Minibinder against a Mut7-C RNAse domain protein: design notes

The most distinctive residue of this site is a tryptophan on the target, sitting just past the end of a short strand whose edge is open to a partner. Around it lie a greasy patch of phenylalanine, leucine and isoleucine and a scatter of lysines and arginines. The target is a Mut7-C RNAse domain-containing protein from an unclassified member of candidate division KSB1, and the binder is a 65-residue, three-helix minibinder. The structures are modelled, and every effect on binding described here comes from a computed judgement of the interface, not from an experiment. Whether any of these designs really binds is unknown.

Target sequence: MKCEADAIKFAVDVMLGKLARWLRILGYDTFYNPNLSAMELLKIARDENRLLLTRNKHLLSQADSVQHLLVESNHPKVQLKQVIATFNLDTSSYIFRLCTLCNTEVHPLPKDKLPDNIPKSIRDGTEFFYQCPYCLRVYWKGSHIKRFREFLDSL

Starting binder: QDLEEEALFIAAILMSTGDIPPSEEEYAWLEGQLDAFFDPSVTPEQKRQILAIARRILREIRAAQ

Computed backbone of the complex, before any changes:
């Protein structure tokens, strides 16, 4: 049985920024802040009940009270495969539900509230729009999103 | 520097904001929206290379229909 996105949250260390981007694309709440110390990261993981993903074995020795995974590779594709397999993540049902930049759920945006600079072809050709409540970036889902998910799975 | 890994990420972002491939007008507008997604260390020449690879990836995905 695949894991639901709301059932799992991640915290990743500074070395795993590219992994964090991919987890967010798949729809998983993933804390990433490269300005934090390792101890500050551990505190966030504990306080917010997040799974800690790290390549730092020393940090793990201090993480007894925090669920964690040692990420074995320095290659983002291999890292992502390890995380997906370890936690049995669903790679299709939650894709693009989060703003990748802000790590927050995007919300439906009525067409009459779209920014004026969106091309008319996009505005007229798209039924549903979404917006990040923090950075206000507007999203919509492309017609080939299913094939993109299949392409990602083949990597 | 792994230009293909960055291009795959940029292709994913383009997928979250439109059809594949975008029209030239849509693509020009989308390129303007992509600056926030590039690593600050990426040079303008590397950006052009990454975008070219991302466009190729998107065309390949469409052709597999």
């Amino acid at each position: 049985m695949k894991c639901e996105a709301d059932a799992i949250k991640f915290a990743v260390d500074v070395m795993l920024g590219k992994l964090a981007r991919w987890l967010r694309i798949l729809g998983y709440d993933t804390f990433y802040n490269p300005n934090l110390s390792a101890m500050e990261l551990l505190k966030i993981a504990r306080d917010e009940n997040r799974l800690l993903l790290t390549r730092n074995k020393h940090l793990l020795s201090q993480a007894d009270s925090v669920q964690h995974l040692l990420v074995e590779s320095n290659h983002p594709k291999v890292q992502l495969k390890q995380v997906i397999a370890t936690f049995n993540l669903d790679t299709s049902s939650y894709i693009f539900r989060l703003c990748t930049l802000c790590n927050t759920e995007v919300h439906p945006l009525p067409k009459d509230k779209l920014p004026d600079n969106i091309p008319k072809s996009i505005r007229d050709g798209t039924e549903f729009f979404y917006q990040c409540p923090y950075c206000l970036r507007v999203y919509w889902k492309g017609s080939h999103i299913k094939r993109f998910r299949e392409f990602l799975d083949s990597l | 520097q792994d230009l293909e890994e960055e291009a795959l990420f940029i292709a994913a972002i383009l997928m979250s904001t439109g059809d594949i491939p975008p029209s030239e007008e849509e693509y020009a507008w989308l390129e303007g929206q992509l600056d926030a997604f590039f690593d600050p260390s990426v040079t303008p020449e590397q950006k052009r290379q990454i975008l070219a690879i991302a466009r190729r990836i998107l065309r390949e995905i469409r052709a597999a229909q």

The tryptophan is the target's Trp140. In the starting model, the end of the binder's first helix ran alongside it, with Ser16 and Thr17 making backbone hydrogen bonds to it, while Trp29 on the second helix lay against it and the nearby loop at Asn117 to Pro119. Further back on the first helix, Leu8, Ala12 and Met15 faced the greasy patch (Trp22, Phe148, Phe151), and Glu6 faced Lys18 and Arg21. Phe37, late in the second helix, covered Leu101 and Arg137. The third helix added Ile57 and Ile61 near Phe151. Each candidate below was built on the reference, meaning the best design so far, and replaced it only if the model ranked it higher.

The first candidate carried E5R. Glu5, near the start of the first helix, rested against the target's Pro76. The candidate was much less likely to bind, by the model, and Arg5 was given no placement that could be trusted. A likely reason is charge: the target has lysines close by, at 18 and 77, which would suit an acid better than a base. The reference was unchanged.

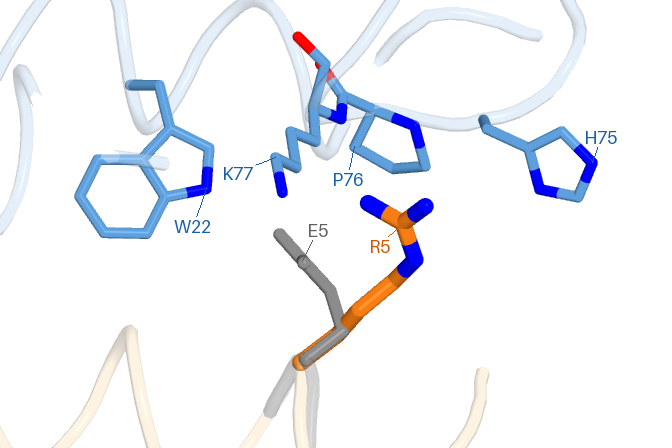
Close-up of E5R, laid onto the earlier design's pose, with the old side chain gray, the new one orange and the target's Trp22, His75, Pro76 and Lys77 blue. Each close-up shows one of several predicted models, with close polar atoms joined by dashes; the text follows the consensus of the predictions, so the two can differ.

Next came L8A, again on the first helix. Leu8 sat among the target's Trp22, Phe151, Leu152 and Leu155. This swap was predicted to diminish binding greatly, and the model could not settle on a position for Ala8. Alanine is probably too small to fill the space that leucine occupied in this greasy pocket. The starting design remained the reference.

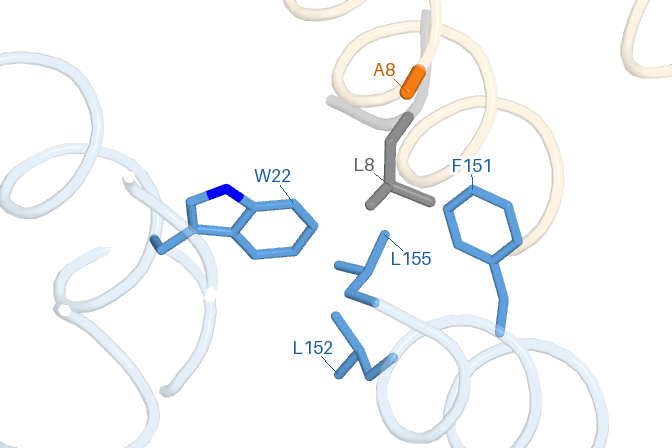
Close-up of L8A with the target's Trp22, Phe151, Leu152 and Leu155.

The third candidate was F37L, on the second helix, where Phe37 lay over the target's Leu101 and Arg137. By the model it was less likely to bind, a plain drop rather than a collapse, and no reliable contacts could be read for Leu37. Leucine is greasy too but lacks the aromatic ring, which may have mattered beside Arg137. The swap was dropped.

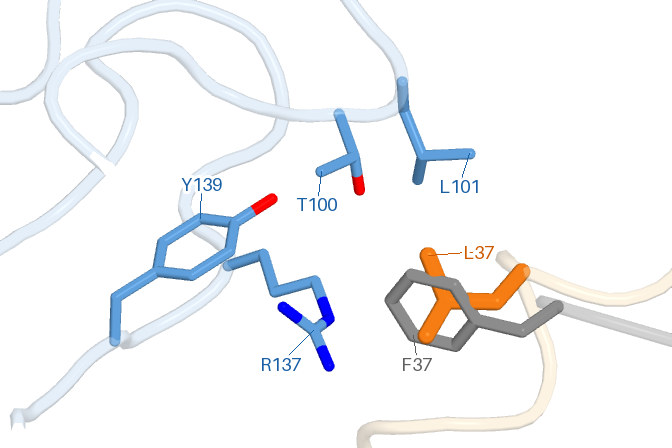
Close-up of F37L with the target's Thr100, Leu101, Arg137 and Tyr139.

T17S followed, at the end of the first helix, where Thr17 met the target's Trp140 through backbone hydrogen bonds. Predicted binding was essentially unchanged, so the reference stayed. Ser17 kept the backbone bonds and also touched the Trp140 side, while Glu25 came to rest against Pro119. Because the backbone does most of the work here, losing one methyl group probably matters little.

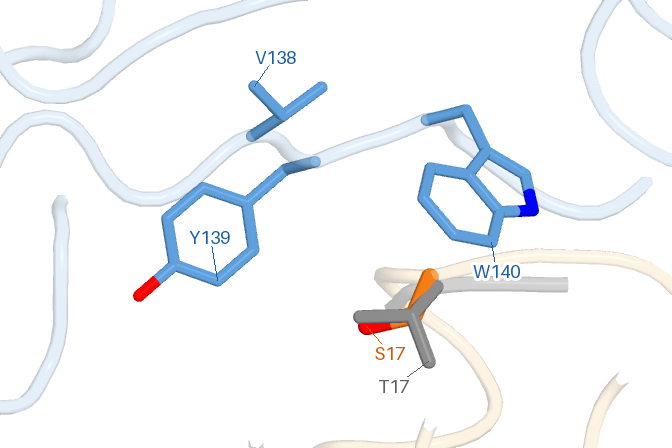
Close-up of T17S with the target's Val138, Tyr139 and Trp140.

The next candidate combined three swaps, E6K/F9L/F37W. Glu6 had formed salt bridges with the target's Lys18 and Arg21, Phe9 had covered Arg21 and Ile25, and Phe37 had covered Leu101 and Arg137. Together they were predicted to diminish binding severely, with no dependable placement for any of the three new side chains. Lys6 would face two positive charges, a plausible source of trouble, but the shares of the three swaps cannot be separated. None was kept.

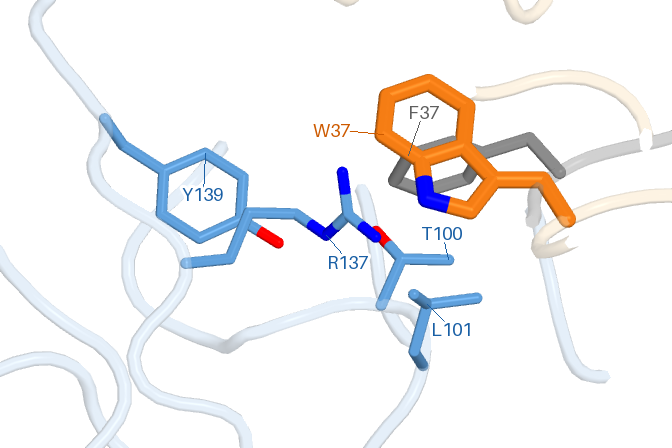
Close-up of F37W, laid onto the earlier design's pose, with the target's Thr100, Leu101, Arg137 and Tyr139.

F9Y then changed a single residue of the first helix, Phe9, which lay against the target's Arg21 and Ile25. This candidate was more likely to bind, by the model, and became the reference. Tyr9 held both contacts and added a hydrogen bond to Thr100, although Glu26 lost its bond to Ser121. The likeliest reason is that tyrosine keeps the ring and adds a polar group where the target has a polar partner.

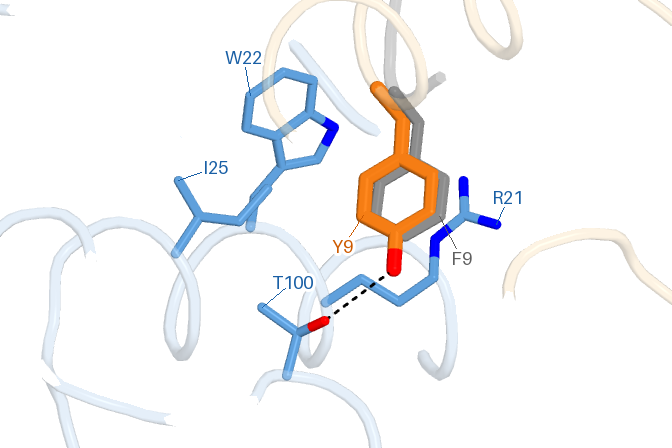
Close-up of F9Y with the target's Arg21, Trp22, Ile25 and Thr100.

On that new reference, L8E returned to Leu8, which now touched the target's Trp22, Phe151 and Leu155. Binding was predicted to diminish plainly. Glu8 did find a salt bridge with Lys77, and Glu5 gained one with Lys18, but the contact with Trp22 was gone. Placing a charge among greasy side chains probably cost more than the new salt bridges returned. Tyr9 was carried forward and Glu8 was not.

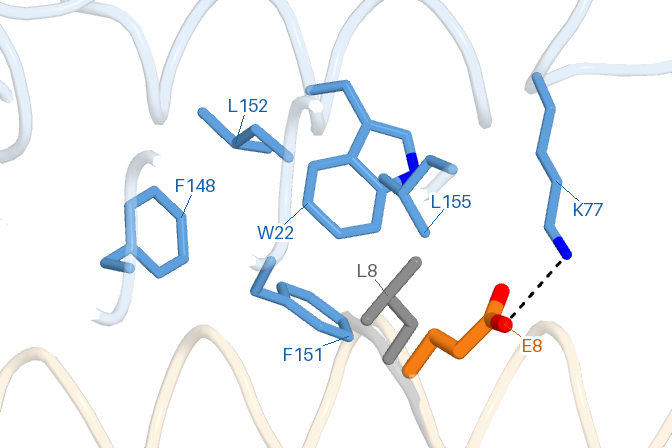
Close-up of L8E with the target's Trp22, Lys77, Phe148, Phe151, Leu152 and Leu155.

M15D came next. Met15, two turns along from Leu8 on the same helix, leaned on the target's Phe148. The candidate was far less likely to bind, by the model, which offered no trustworthy position for Asp15. A short, charged side chain is a poor stand-in for a long, greasy one beside a phenylalanine, and that may be the whole story. The reference held.

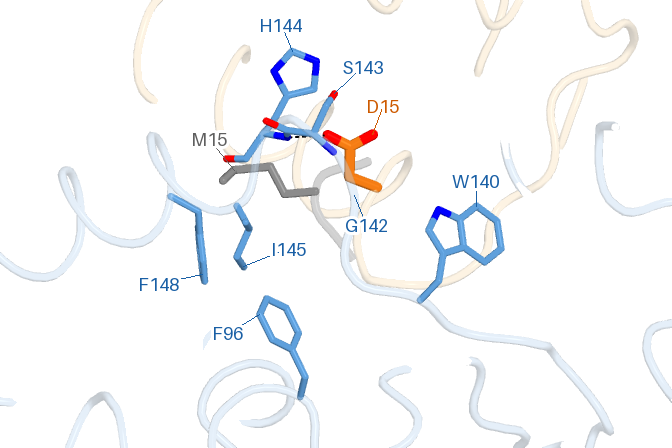
Close-up of M15D with the target's Phe96, Trp140, Gly142, Ser143, His144, Ile145 and Phe148.

Another triple followed, Y9L/M15N/S16T. Tyr9 touched the target's Arg21 and Ile25 and bonded to Thr100, Met15 met Phe148, and Ser16 met Phe96. The model predicted a large loss of binding and gave no firm contacts for the new residues. The set removes an aromatic ring and puts a polar group near Phe148, either of which might hurt, but nothing here tells the three apart. All were discarded.

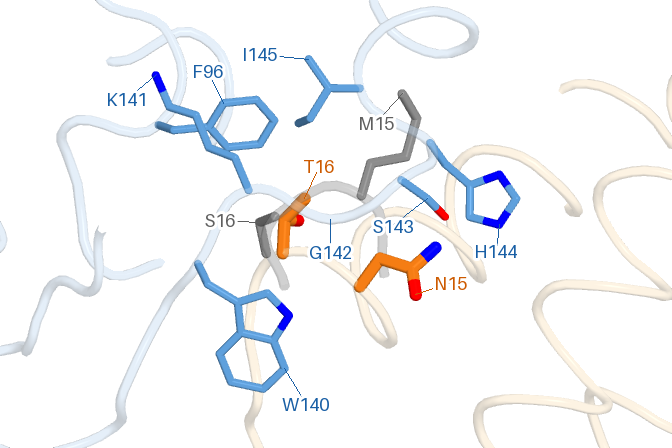
Close-up of M15N and S16T with the target's Phe96, Trp140, Lys141, Gly142, Ser143, His144 and Ile145.

T17Q revisited Thr17, which held the target's Trp140 by a backbone hydrogen bond and by side-chain contact. Predicted binding stayed level, and the reference was not replaced. Gln17 kept both contacts, and its longer side chain reached the backbone of Val138. Met15 gained Ile145, and Asp19 gained Gly142 and the backbone of Ser143, but Tyr9 lost its bond to Thr100 and Ile20 its contact with His144. Gains and losses may simply have balanced.

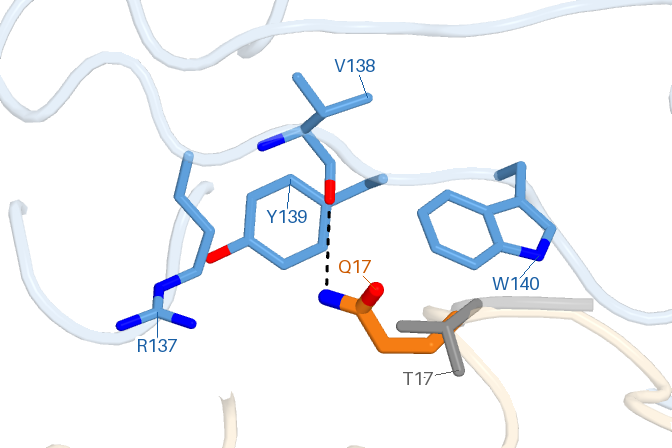
Close-up of T17Q with the target's Arg137, Val138, Tyr139 and Trp140.

The W29Y candidate altered the second helix, where Trp29 lay against the target's Ile118, Pro119 and Trp140 and bonded to the backbone of Asn117. The model saw no real difference, and Trp29 stayed. Tyr29 kept the same neighbors and touched Asn117 without the hydrogen bond; elsewhere, Tyr9 again lost Thr100, while Ala12, Met15 and Asp19 each gained a contact. One aromatic ring seems able to replace another here.

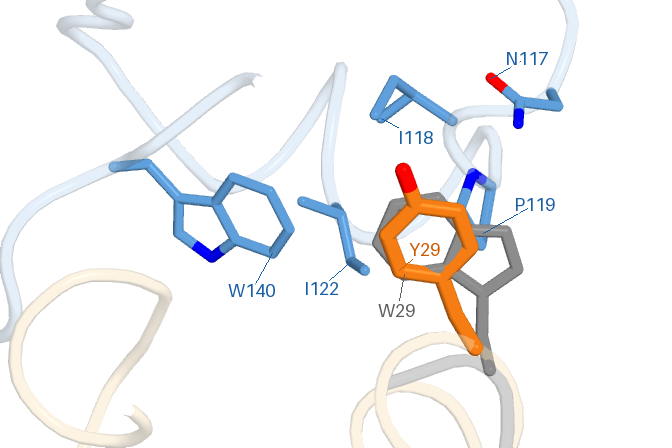
Close-up of W29Y with the target's Asn117, Ile118, Pro119, Ile122 and Trp140.

S16L/T17Q/F37E was tried as a set. Ser16 touched the target's Phe96, Thr17 held Trp140, and Phe37 covered Leu101 and Arg137. This candidate was predicted to boost binding and became the reference, carrying all three swaps along with Tyr9. Leu16 reached Ile95, Phe96 and Phe148 and paired with the backbone of Gly142. Gln17 again met Val138 and Trp140, and Glu37 formed salt bridges with Arg21 and Arg137 and a hydrogen bond to Thr100. The bonds from Tyr9 to Thr100 and from Trp29 to Asn117 were lost. T17Q alone had been neutral, so the gain probably owes more to the greasier residue 16, the acid at 37, or the combination, though which is unresolved.

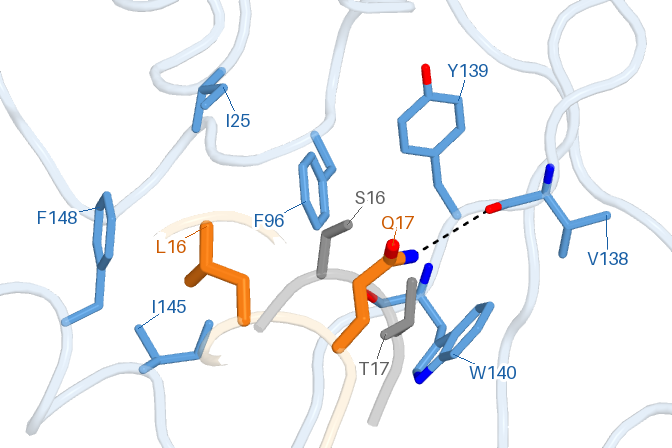
Close-up of S16L and T17Q with the target's Ile25, Phe96, Val138, Tyr139, Trp140, Ile145 and Phe148.

M15D was then repeated on this reference, in which Met15 touched the target's Phe148 and Phe151. Once more it was much less likely to bind, by the model. Asp15 had only a marginal contact with His144. Asp2 gained a salt bridge with Lys18, but Glu5 lost Lys77. As before, an acid seems ill suited to a place beside phenylalanines. Met15 remained.

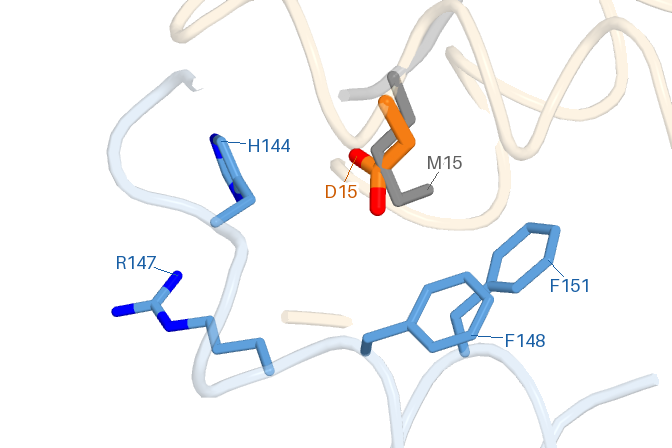
Close-up of M15D with the target's His144, Arg147, Phe148 and Phe151.

With A36P the change fell late in the second helix, where Ala36 touched the target's Leu101. Predicted binding dropped sharply, and Pro36 had no position worth trusting. Proline fits poorly inside a helix, so the damage may have been to the binder's own shape. Ala36 was kept.

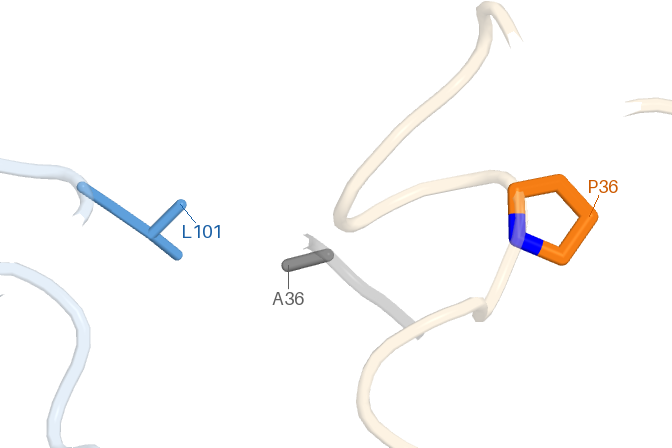
Close-up of A36P, laid onto the earlier design's pose, with the target's Leu101.

I57E tested the third helix, where Ile57 made only a slight contact with the target's Phe151. The model judged the candidate less likely to bind, by a plain margin. Glu57 had no lasting contact with the target, and hydrogen bonds from Glu5, Asp19 and Gln33 disappeared, though Trp29 regained the backbone of Asn117. A charge probably suits this greasy neighborhood badly. The reference did not change.

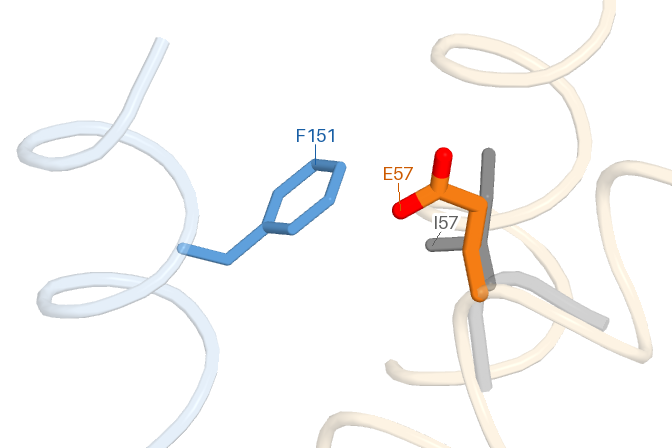
Close-up of I57E with the target's Phe151.

In L16M, the residue swapped was Leu16, which touched the target's Ile95, Phe96 and Phe148 and paired with the backbone of Gly142. The swap was predicted to diminish binding strongly. Met16 kept only Phe96, and the pairing with Gly142 was gone, as was Glu5's bond to Lys77; Gln17 gained Tyr139 and Gln33 gained a backbone bond to Arg137. The lost contacts fit the direction of the result, but methionine is also greasy, so its size is not fully explained. Leu16 stayed.

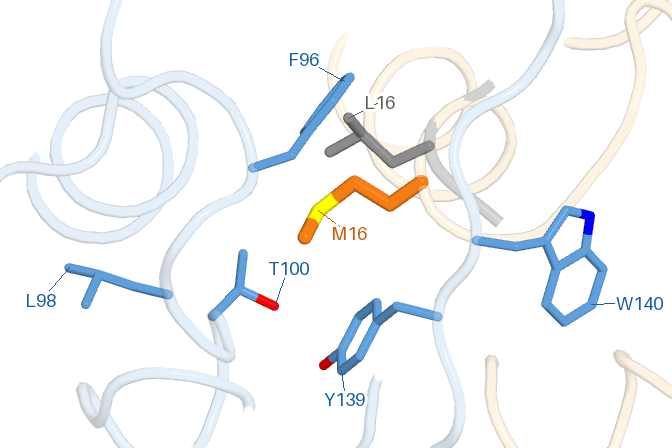
Close-up of L16M, with the old binder laid onto the new pose, and the target's Phe96, Leu98, Thr100, Tyr139 and Trp140.

The overall best is therefore the design carrying F9Y/S16L/T17Q/F37E, which the model considers far more likely to bind than the starting binder.

Final binder: QDLEEEALYIAAILMLQGDIPPSEEEYAWLEGQLDAEFDPSVTPEQKRQILAIARRILREIRAAQ

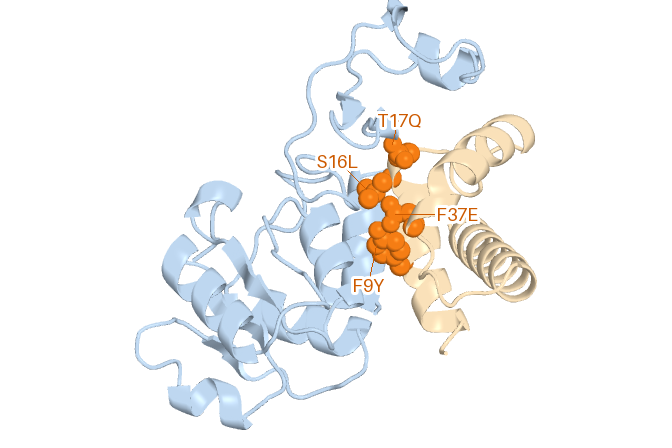
The whole final complex, with the target pale blue, the binder pale orange and the side chains that differ from the start shown as orange spheres.

What this target wants, as far as the predictions go, is a first helix with a greasy face. Position 8 favors leucine, since alanine and glutamate both lost ground, and position 15 favors methionine over aspartate beside Phe148 and Phe151. Position 16 favors leucine over methionine near Ile95 and Phe96, while leucine's advantage over serine was seen only alongside other swaps. Position 9 suits an aromatic residue; tyrosine beat phenylalanine, though its bond to Thr100 did not last into the final model. At the helix's start, an acid at 5 is favored over arginine near the target's lysines, and an acid at 6 looks sensible beside Lys18, though its replacement was tried only in company. Position 17 is forgiving, as threonine, serine and glutamine ranked alike while the backbone held Trp140. On the second helix, position 29 wants an aromatic ring, either tryptophan or tyrosine, and position 37 appears to welcome glutamate between Arg21 and Arg137, with the caution that it arrived in a set. The predictions advise against charges in the greasy patch, including position 57 on the third helix, and against proline at 36.